Client: My target is an acetyltransferase from an unclassified Mesorhizobium, possibly just one domain of it. The site spans residues near its N-terminus, a later helix and nearby loops.

The target sequence is MDAQVVENVEQDRFELPIAGDMFAAAYYRLEGGKVALIHTEVPSEFSGQGIASRLAQGTFELLRKTGRKAILKCPFMSRFFAKHPDYADVLDG

My starting nanobody is QVQLQESGGGLVQAGGSLRLSCAVSGIIFSIATFYWYRQAPGKQRELVAIINSRGSTKYADSAKGRFTISRDNTKNTVYLQMDNLKPEDTAVYYCNALVGNTPYWGQGTQVTVSS

Predicted complex (target, then binder):
């Protein structure tokens, strides 16, 4: 059972809890009222398990649910979108 | 039954101030994250401010230094204090609550800033 992605406003990131205190994170900054996704981190202990893709999916779903638009400045997020173009409604443009 | 009811909008001269309110019922207010958005005619809706359940806040660049989001857990109300208003701030302002991953929206309140 996978945890859901949550927004950590204090640390400017979306988080996917994994185990214990470990989480994957998509860091952002606000640009013109949009969410610029700038960096993605997954703990090395959990690499290769599809966690970054689940983080990206949950991040885009939260942005869609809250009516926010993303600017993709993170290579991983850009590649994820290329494979999932049905999230075009979340992107600015 | 969830309700978010914005109020406090209106017509104001440039340089003036308005305080928007979002009265909330039907959700557990204390655990919600609240957002203010605005949408001007012909433009995309844009985020203005965020306040989480712990009271931490974040602002879009256009709002920093002029707008203040706050929450009153005893009145189940979220506020947006808008100072030094400019004609560019003219928009419908929307309150949004996120409880877990479920969003709830208000209907909006019009703010019009004349020069």
């Amino acid at each position: 059972m996978d945890a859901q992605v949550v927004e950590n406003v204090e640390q400017d990131r979306f988080e996917l809890p994994i185990a214990g205190d470990m989480f994957a994170a998509a860091y952002y900054r606000l640009e013109g009222g949009k969410v610029a996704l700038i960096h993605t981190e997954v703990p090395s202990e959990f690499s290769g398990q599809g966690i970054a893709s689940r983080l990206a999916q949950g991040t885009f779903e939260l942005l869609r649910k809250t009516g926010r638009k993303a600017i993709l400045k993170c290579p991983f997020m850009s590649r994820f979108f290329a494979k999932h173009p049905d999230y075009a409604d979340v992107l600015d443009g | 039954q969830v309700q978010l009811q914005e109020s406090g909008g209106g017509l104001v001269q440039a340089g003036g101030s308005l305080r928007l309110s979002c009265a909330v019922s039907g959700i557990i207010f204390s655990i919600a994250t609240f957002y203010w958005y605005r949408q001007a005619p012909g433009k995309q809706r844009e985020l203005v401010a965020i306040i989480n359940s712990r009271g931490s806040t974040k602002y879009a660049d256009s709002a920093k230094g002029r707008f203040t989001i706050s929450r009153d857990n005893t009145k189940n109300t979220v506020y947006l204090q808008m100072d030094n208003l400019k004609p560019e701030d003219t928009a419908v302002y929307y309150c949004n609550a996120l409880v877990g991953n479920t969003p709830y929206w208000g209907q909006g309140t019009q703010v019009t800033v004349s020069s």

Consultant: Every structure and binding effect I describe is computed, not measured. Numbering runs sequentially along each chain, without an antibody scheme. Mutations are always in the nanobody, and each mutant is compared with the parent sequence, the best so far.

Client: Is the mutant with R54→P and P103→L worth synthesizing for tighter binding?

Consultant: No, it is predicted to bind worse. Neither this CDR2 and CDR3 mutant nor the starting design settles into a reliable pose, so contacts cannot explain why.

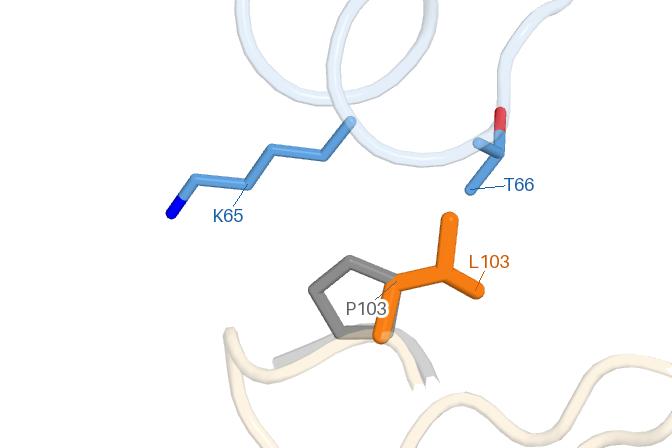
P103→L near target K65 and T66, with the old side chain gray, the new one orange and target residues blue. Each close-up shows one of several predicted models, with close polar atoms joined by dashes; some don't hold up in repeat predictions, and the text doesn't count them.

Client: I only have budget for improvements. Does S56→G with N101→Y qualify?

Consultant: It doesn't; predicted binding drops. These also lie in CDR2 and CDR3, and the placement remains too uncertain to interpret. The parent sequence stays.

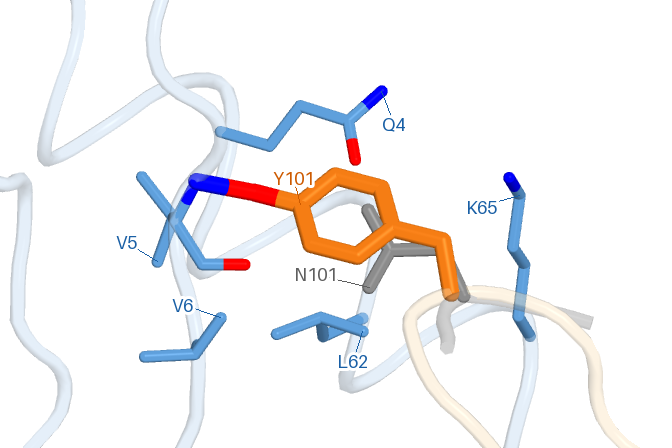
N101→Y near target Q4, V5, V6, L62 and K65.

Client: Any binding penalty from N96→Q with N101→Q?

Consultant: None; the prediction is a bonus, and a defined pose emerges. In CDR3, Q96 hydrogen-bonds to the backbone of target K65 and rests against T66. Q101 lies against target Q4 and hydrogen-bonds to V5's backbone and, through its own backbone, to K65. Glutamine's extra methylene may give the amides the reach they need, though I can't divide the credit. This becomes the parent sequence.

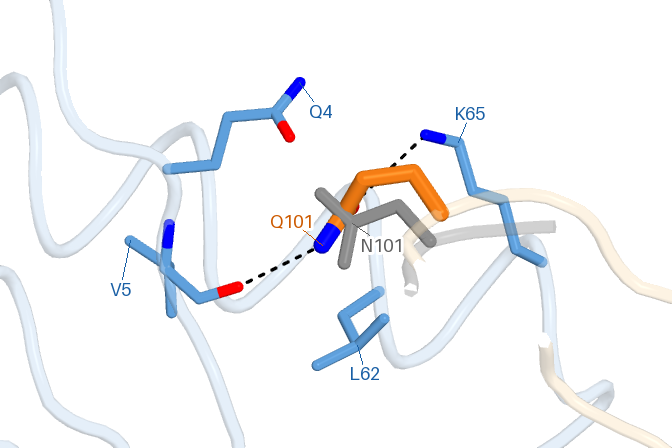
N101→Q near target Q4, V5, L62 and K65.

Client: Does S56→A push affinity up or down?

Consultant: Up, as modelled, so we keep it. This CDR2 residue gives up its hydrogen bond to target E10 but still packs there, while nanobody W105 loses contact with target T66. A small nonpolar group may suit this spot, though the contacts alone don't explain the gain.

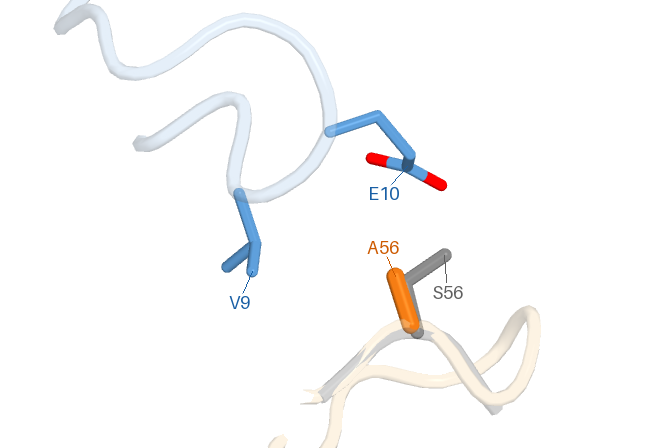
S56→A near target V9 and E10.

Client: Could N52→R with L98→Q boost binding?

Consultant: No, predicted binding falls sharply and the pose becomes unreliable. In the parent sequence, N52 in CDR2 touches target V9 and hydrogen-bonds to E10, while L98 in CDR3 packs against target L62 and T66. Arginine may crowd the first site, or glutamine may be too polar for the second.

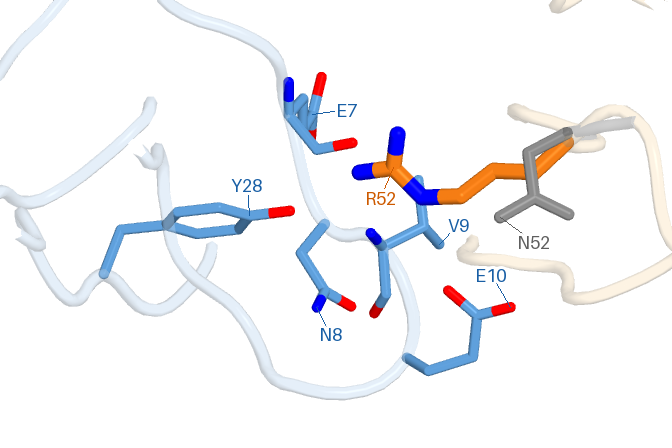
N52→R, overlaid on the earlier pose, near target E7, N8, V9, E10 and Y28.

Client: Is L98→K alone worth making?

Consultant: No, it is expected to bind far worse, with no dependable pose. Leucine's contact with target L62 and T66 is probably hydrophobic, and burying a charge there would be costly.

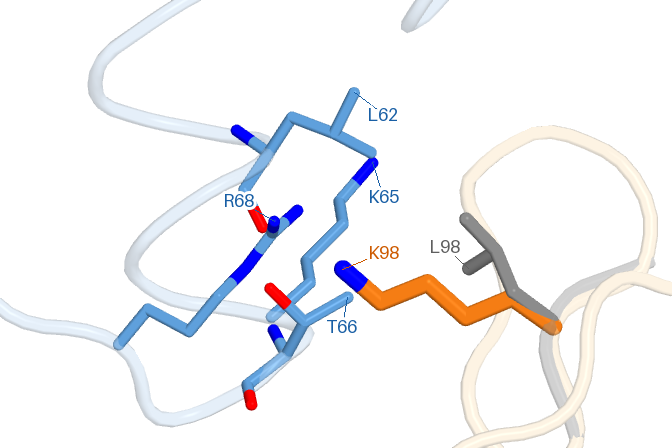
L98→K, overlaid on the earlier pose, near target L62, K65, T66 and R68.

Client: Does I50→L earn a place in my budget?

Consultant: It doesn't; predicted binding is about flat. In CDR2, isoleucine only grazes target E7, V9 and R68, whereas leucine packs against V9. The two similar hydrophobes seem interchangeable, and I50 stays.

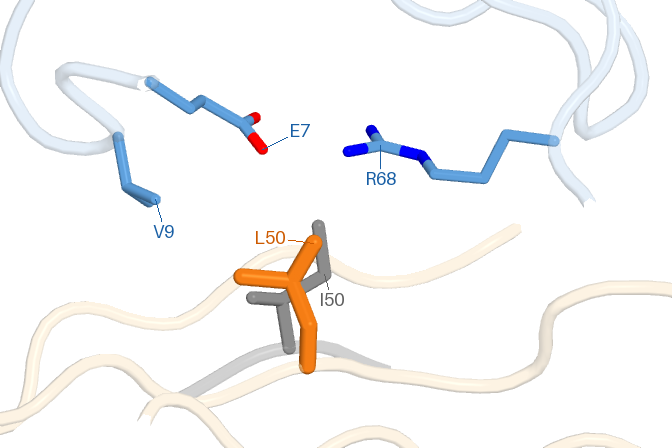
I50→L near target E7, V9 and R68.

Client: Any penalty from P103→L by itself?

Consultant: Yes, a large predicted penalty, and the pose is no longer trustworthy. Proline sits against target K65, and its rigid ring may also hold CDR3 in shape, which leucine cannot do.

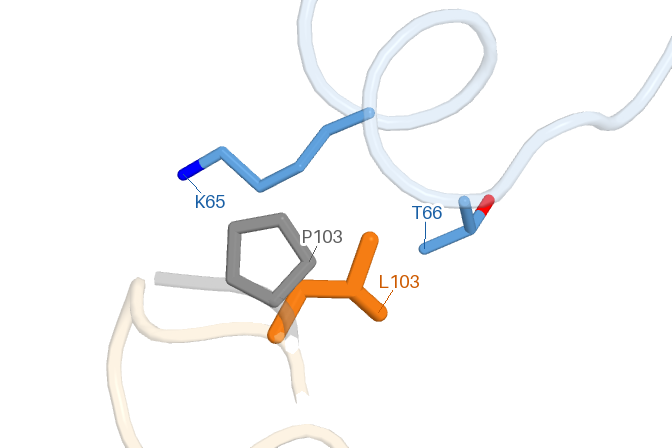
P103→L near target K65 and T66.

Client: What's your opinion of R54→P alone, up or down?

Consultant: Down, by prediction. Arginine forms a salt bridge with target E10, while proline makes no lasting contact. Losing the charge pair is the likely cost.

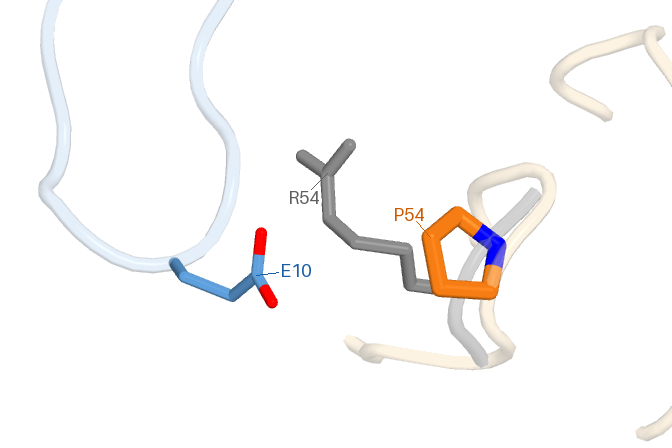
R54→P near target E10.

Client: Could Q96→N with Q101→T strengthen binding?

Consultant: No, it greatly weakens computed binding and leaves the pose uncertain. The glutamines hydrogen-bond to target V5 and K65 and pack against Q4 and T66. Both replacements are polar but shorter, again suggesting that reach matters at one or both positions.

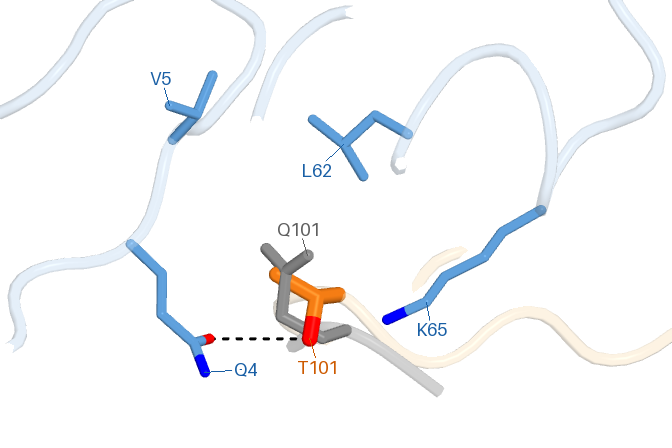
Q101→T near target Q4, V5, L62 and K65.

Client: Should I synthesize Y35→S with Q96→Y?

Consultant: No, the prediction is much worse, without a credible pose. Y35 in CDR1 and Q96 both lean on target T66. Serine removes an aromatic surface, and tyrosine replaces the amide bonded to target K65's backbone with a bulky ring. Either could be responsible.

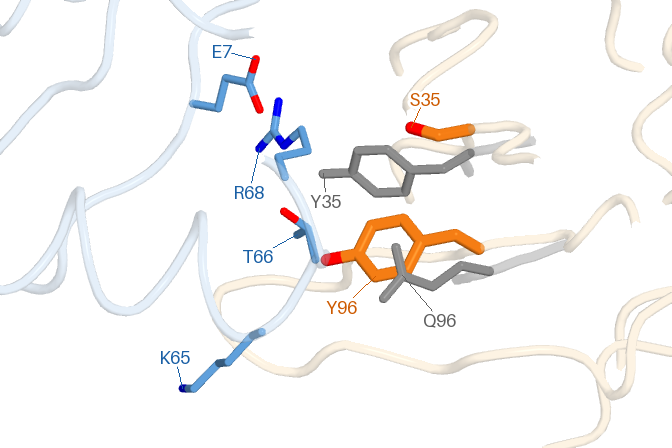
Q96→Y and Y35→S near target E7, K65, T66 and R68.

Client: Does R54→K qualify as an improvement?

Consultant: It doesn't; predicted binding goes down. Lysine keeps the charge but only brushes target E10. The salt bridge seems to need arginine's longer reach and broad guanidinium group.

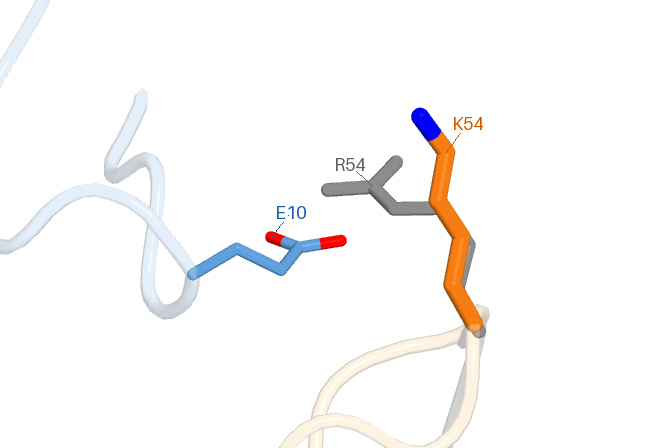
R54→K near target E10.

Client: Any penalty from R54→K together with A56→G?

Consultant: Yes, a heavy one in the predictions. K54 holds no stable contact, G56 scarcely reaches target V9 and E10, and nanobody N52 slips off V9. The drop exceeds that of R54→K alone, suggesting that alanine's methyl helps seat CDR2.

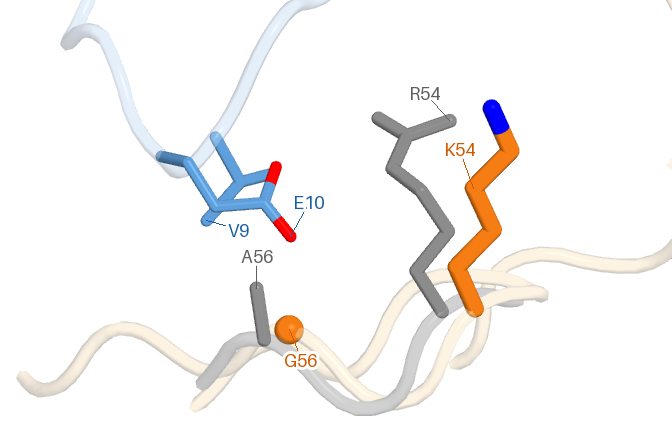
A56→G and R54→K near target V9 and E10.

Client: Which way does Y35→F move affinity?

Consultant: Up, by a large predicted margin, making this the parent sequence. The ring's contact shifts from target T66 to R68. Nanobody Q96 now hydrogen-bonds to T66's backbone instead of K65's, and Q101 loses its backbone bond to K65. Dropping the hydroxyl may let the ring settle against the arginine without burying a polar group.

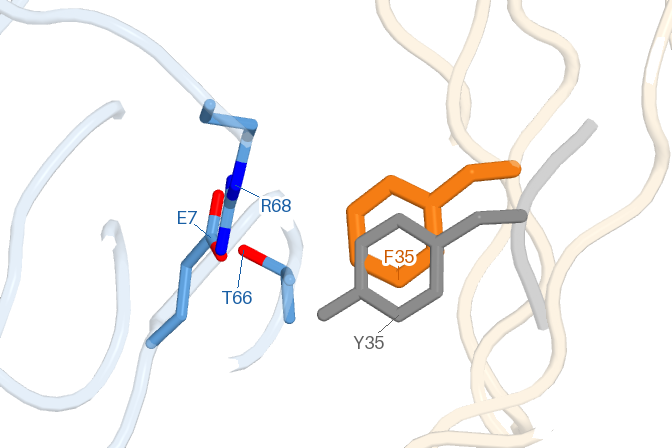
Y35→F near target E7, T66 and R68.

Client: Could A56→V with Y59→F boost binding?

Consultant: No, it reduces predicted binding. Alanine packs against target V9 and E10, valine against E10 only, while either ring at 59 just skims target L30. Nanobody K58 loses its packing with target Y28 and L30, and Q101 its hydrogen bond to K65. Valine may nudge CDR2 aside, but its effect isn't isolated.

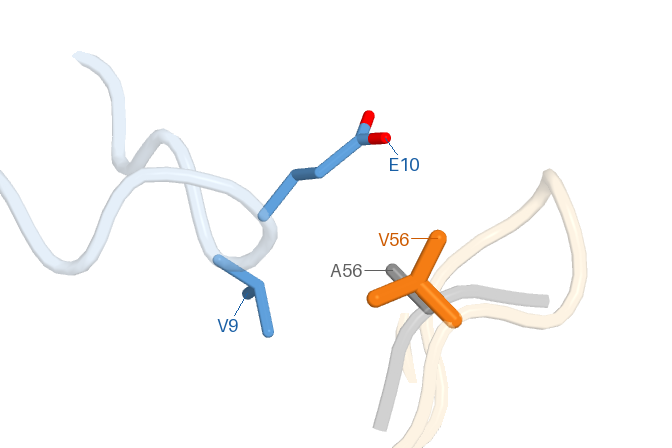
A56→V near target V9 and E10.

Client: Is I50→S with T57→L worth making?

Consultant: No, it is predicted to bind far worse, and its placement is uncertain. Both original CDR2 residues touch the target only lightly, near V9, so contacts explain little. Position 50 may need hydrophobic bulk, or leucine at 57 may disturb the loop.

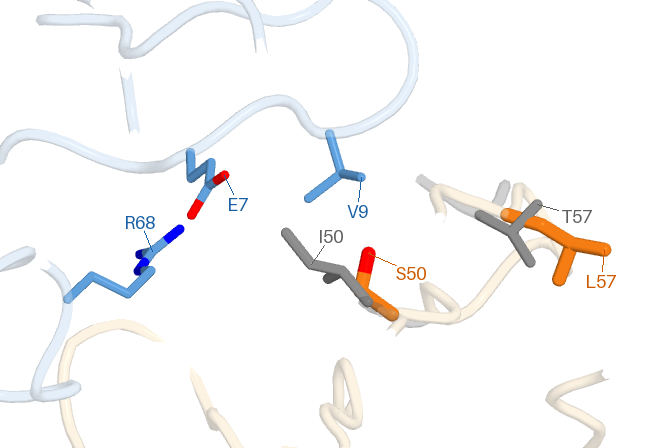
I50→S and T57→L near target E7, V9 and R68.

Client: Does L98→M with Q101→Y merit my budget?

Consultant: It doesn't; computed binding falls steeply, and no reliable pose remains. L98 packs against target T66, while Q101 hydrogen-bonds to target K65 and V5's backbone. Tyrosine may not reproduce those bonds, or methionine may fit less well than branched leucine.

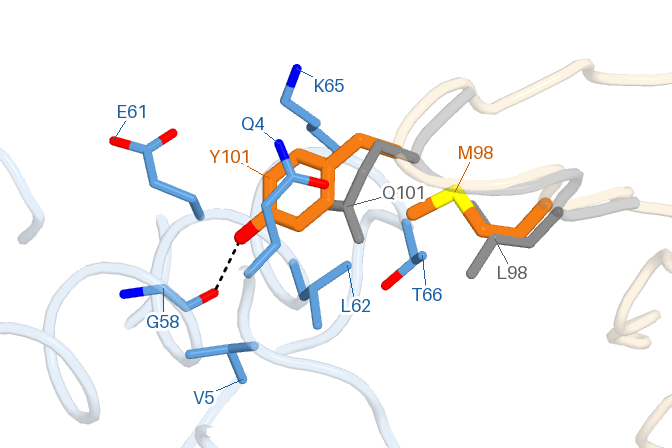
Q101→Y and L98→M near target Q4, V5, G58, E61, L62, K65 and T66.

Client: Any penalty from N52→G with K58→R?

Consultant: None; it's a predicted bonus, and we keep both. G52 gives up asparagine's hydrogen bond to target E10 and most contact with V9. R58, also in CDR2, retains lysine's salt bridge to target D12 and packing on L30, trading its other packing for a hydrogen bond to V9's backbone. Nanobody I50 now packs against target V9 and L30, and R54 gains a backbone bond to E10, though Q101 loses its bond to K65. Glycine may let the loop sit closer, but neither mutation is tested alone.

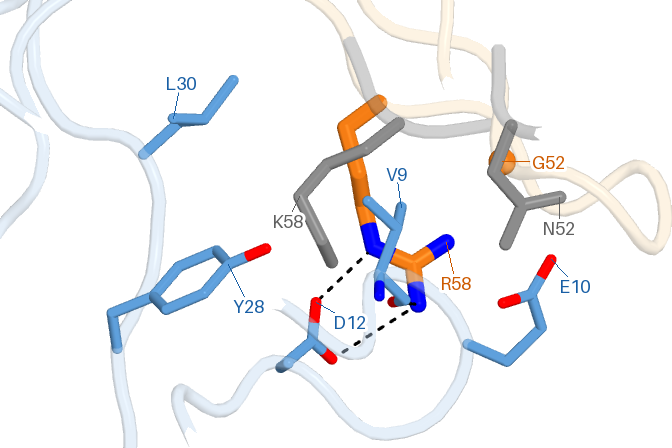
K58→R and N52→G near target V9, E10, D12, Y28 and L30.

Client: Which design is best overall?

Consultant: That one, carrying Y35→F, N52→G, S56→A, K58→R, N96→Q and N101→Q. It is predicted to bind far better than the start, with a confidently modelled interface.

Its sequence is QVQLQESGGGLVQAGGSLRLSCAVSGIIFSIATFFWYRQAPGKQRELVAIIGSRGATRYADSAKGRFTISRDNTKNTVYLQMDNLKPEDTAVYYCQALVGQTPYWGQGTQVTVSS

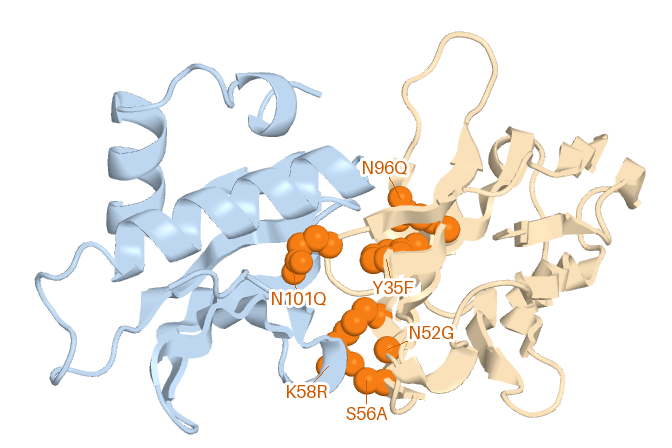
The final complex, target pale blue and nanobody pale orange, with side chains changed from the start as orange spheres.

Client: So what does this target want from a binder?

Consultant: Around target V9, E10, D12 and L30, the predictions favor arginines at nanobody positions 54 and 58 for salt bridges, alanine at 56, a hydrophobe at 50, and glycine at 52 alongside R58. G55 adds a backbone hydrogen bond to E10, and framework L47 covers L30.

Around target L62, K65, T66 and R68, they favor phenylalanine at 35, leucine at 98 and proline at 103, supported by framework Y37. Glutamines at 96 and 101 reach the backbones of target T66 and V5, respectively.

They disfavor lysine or proline at 54, lysine at 98, leucine at 103 and the tyrosine hydroxyl at 35. Shortening the glutamines, or making 56 larger or smaller, also looks unfavorable, though that evidence comes from paired mutations.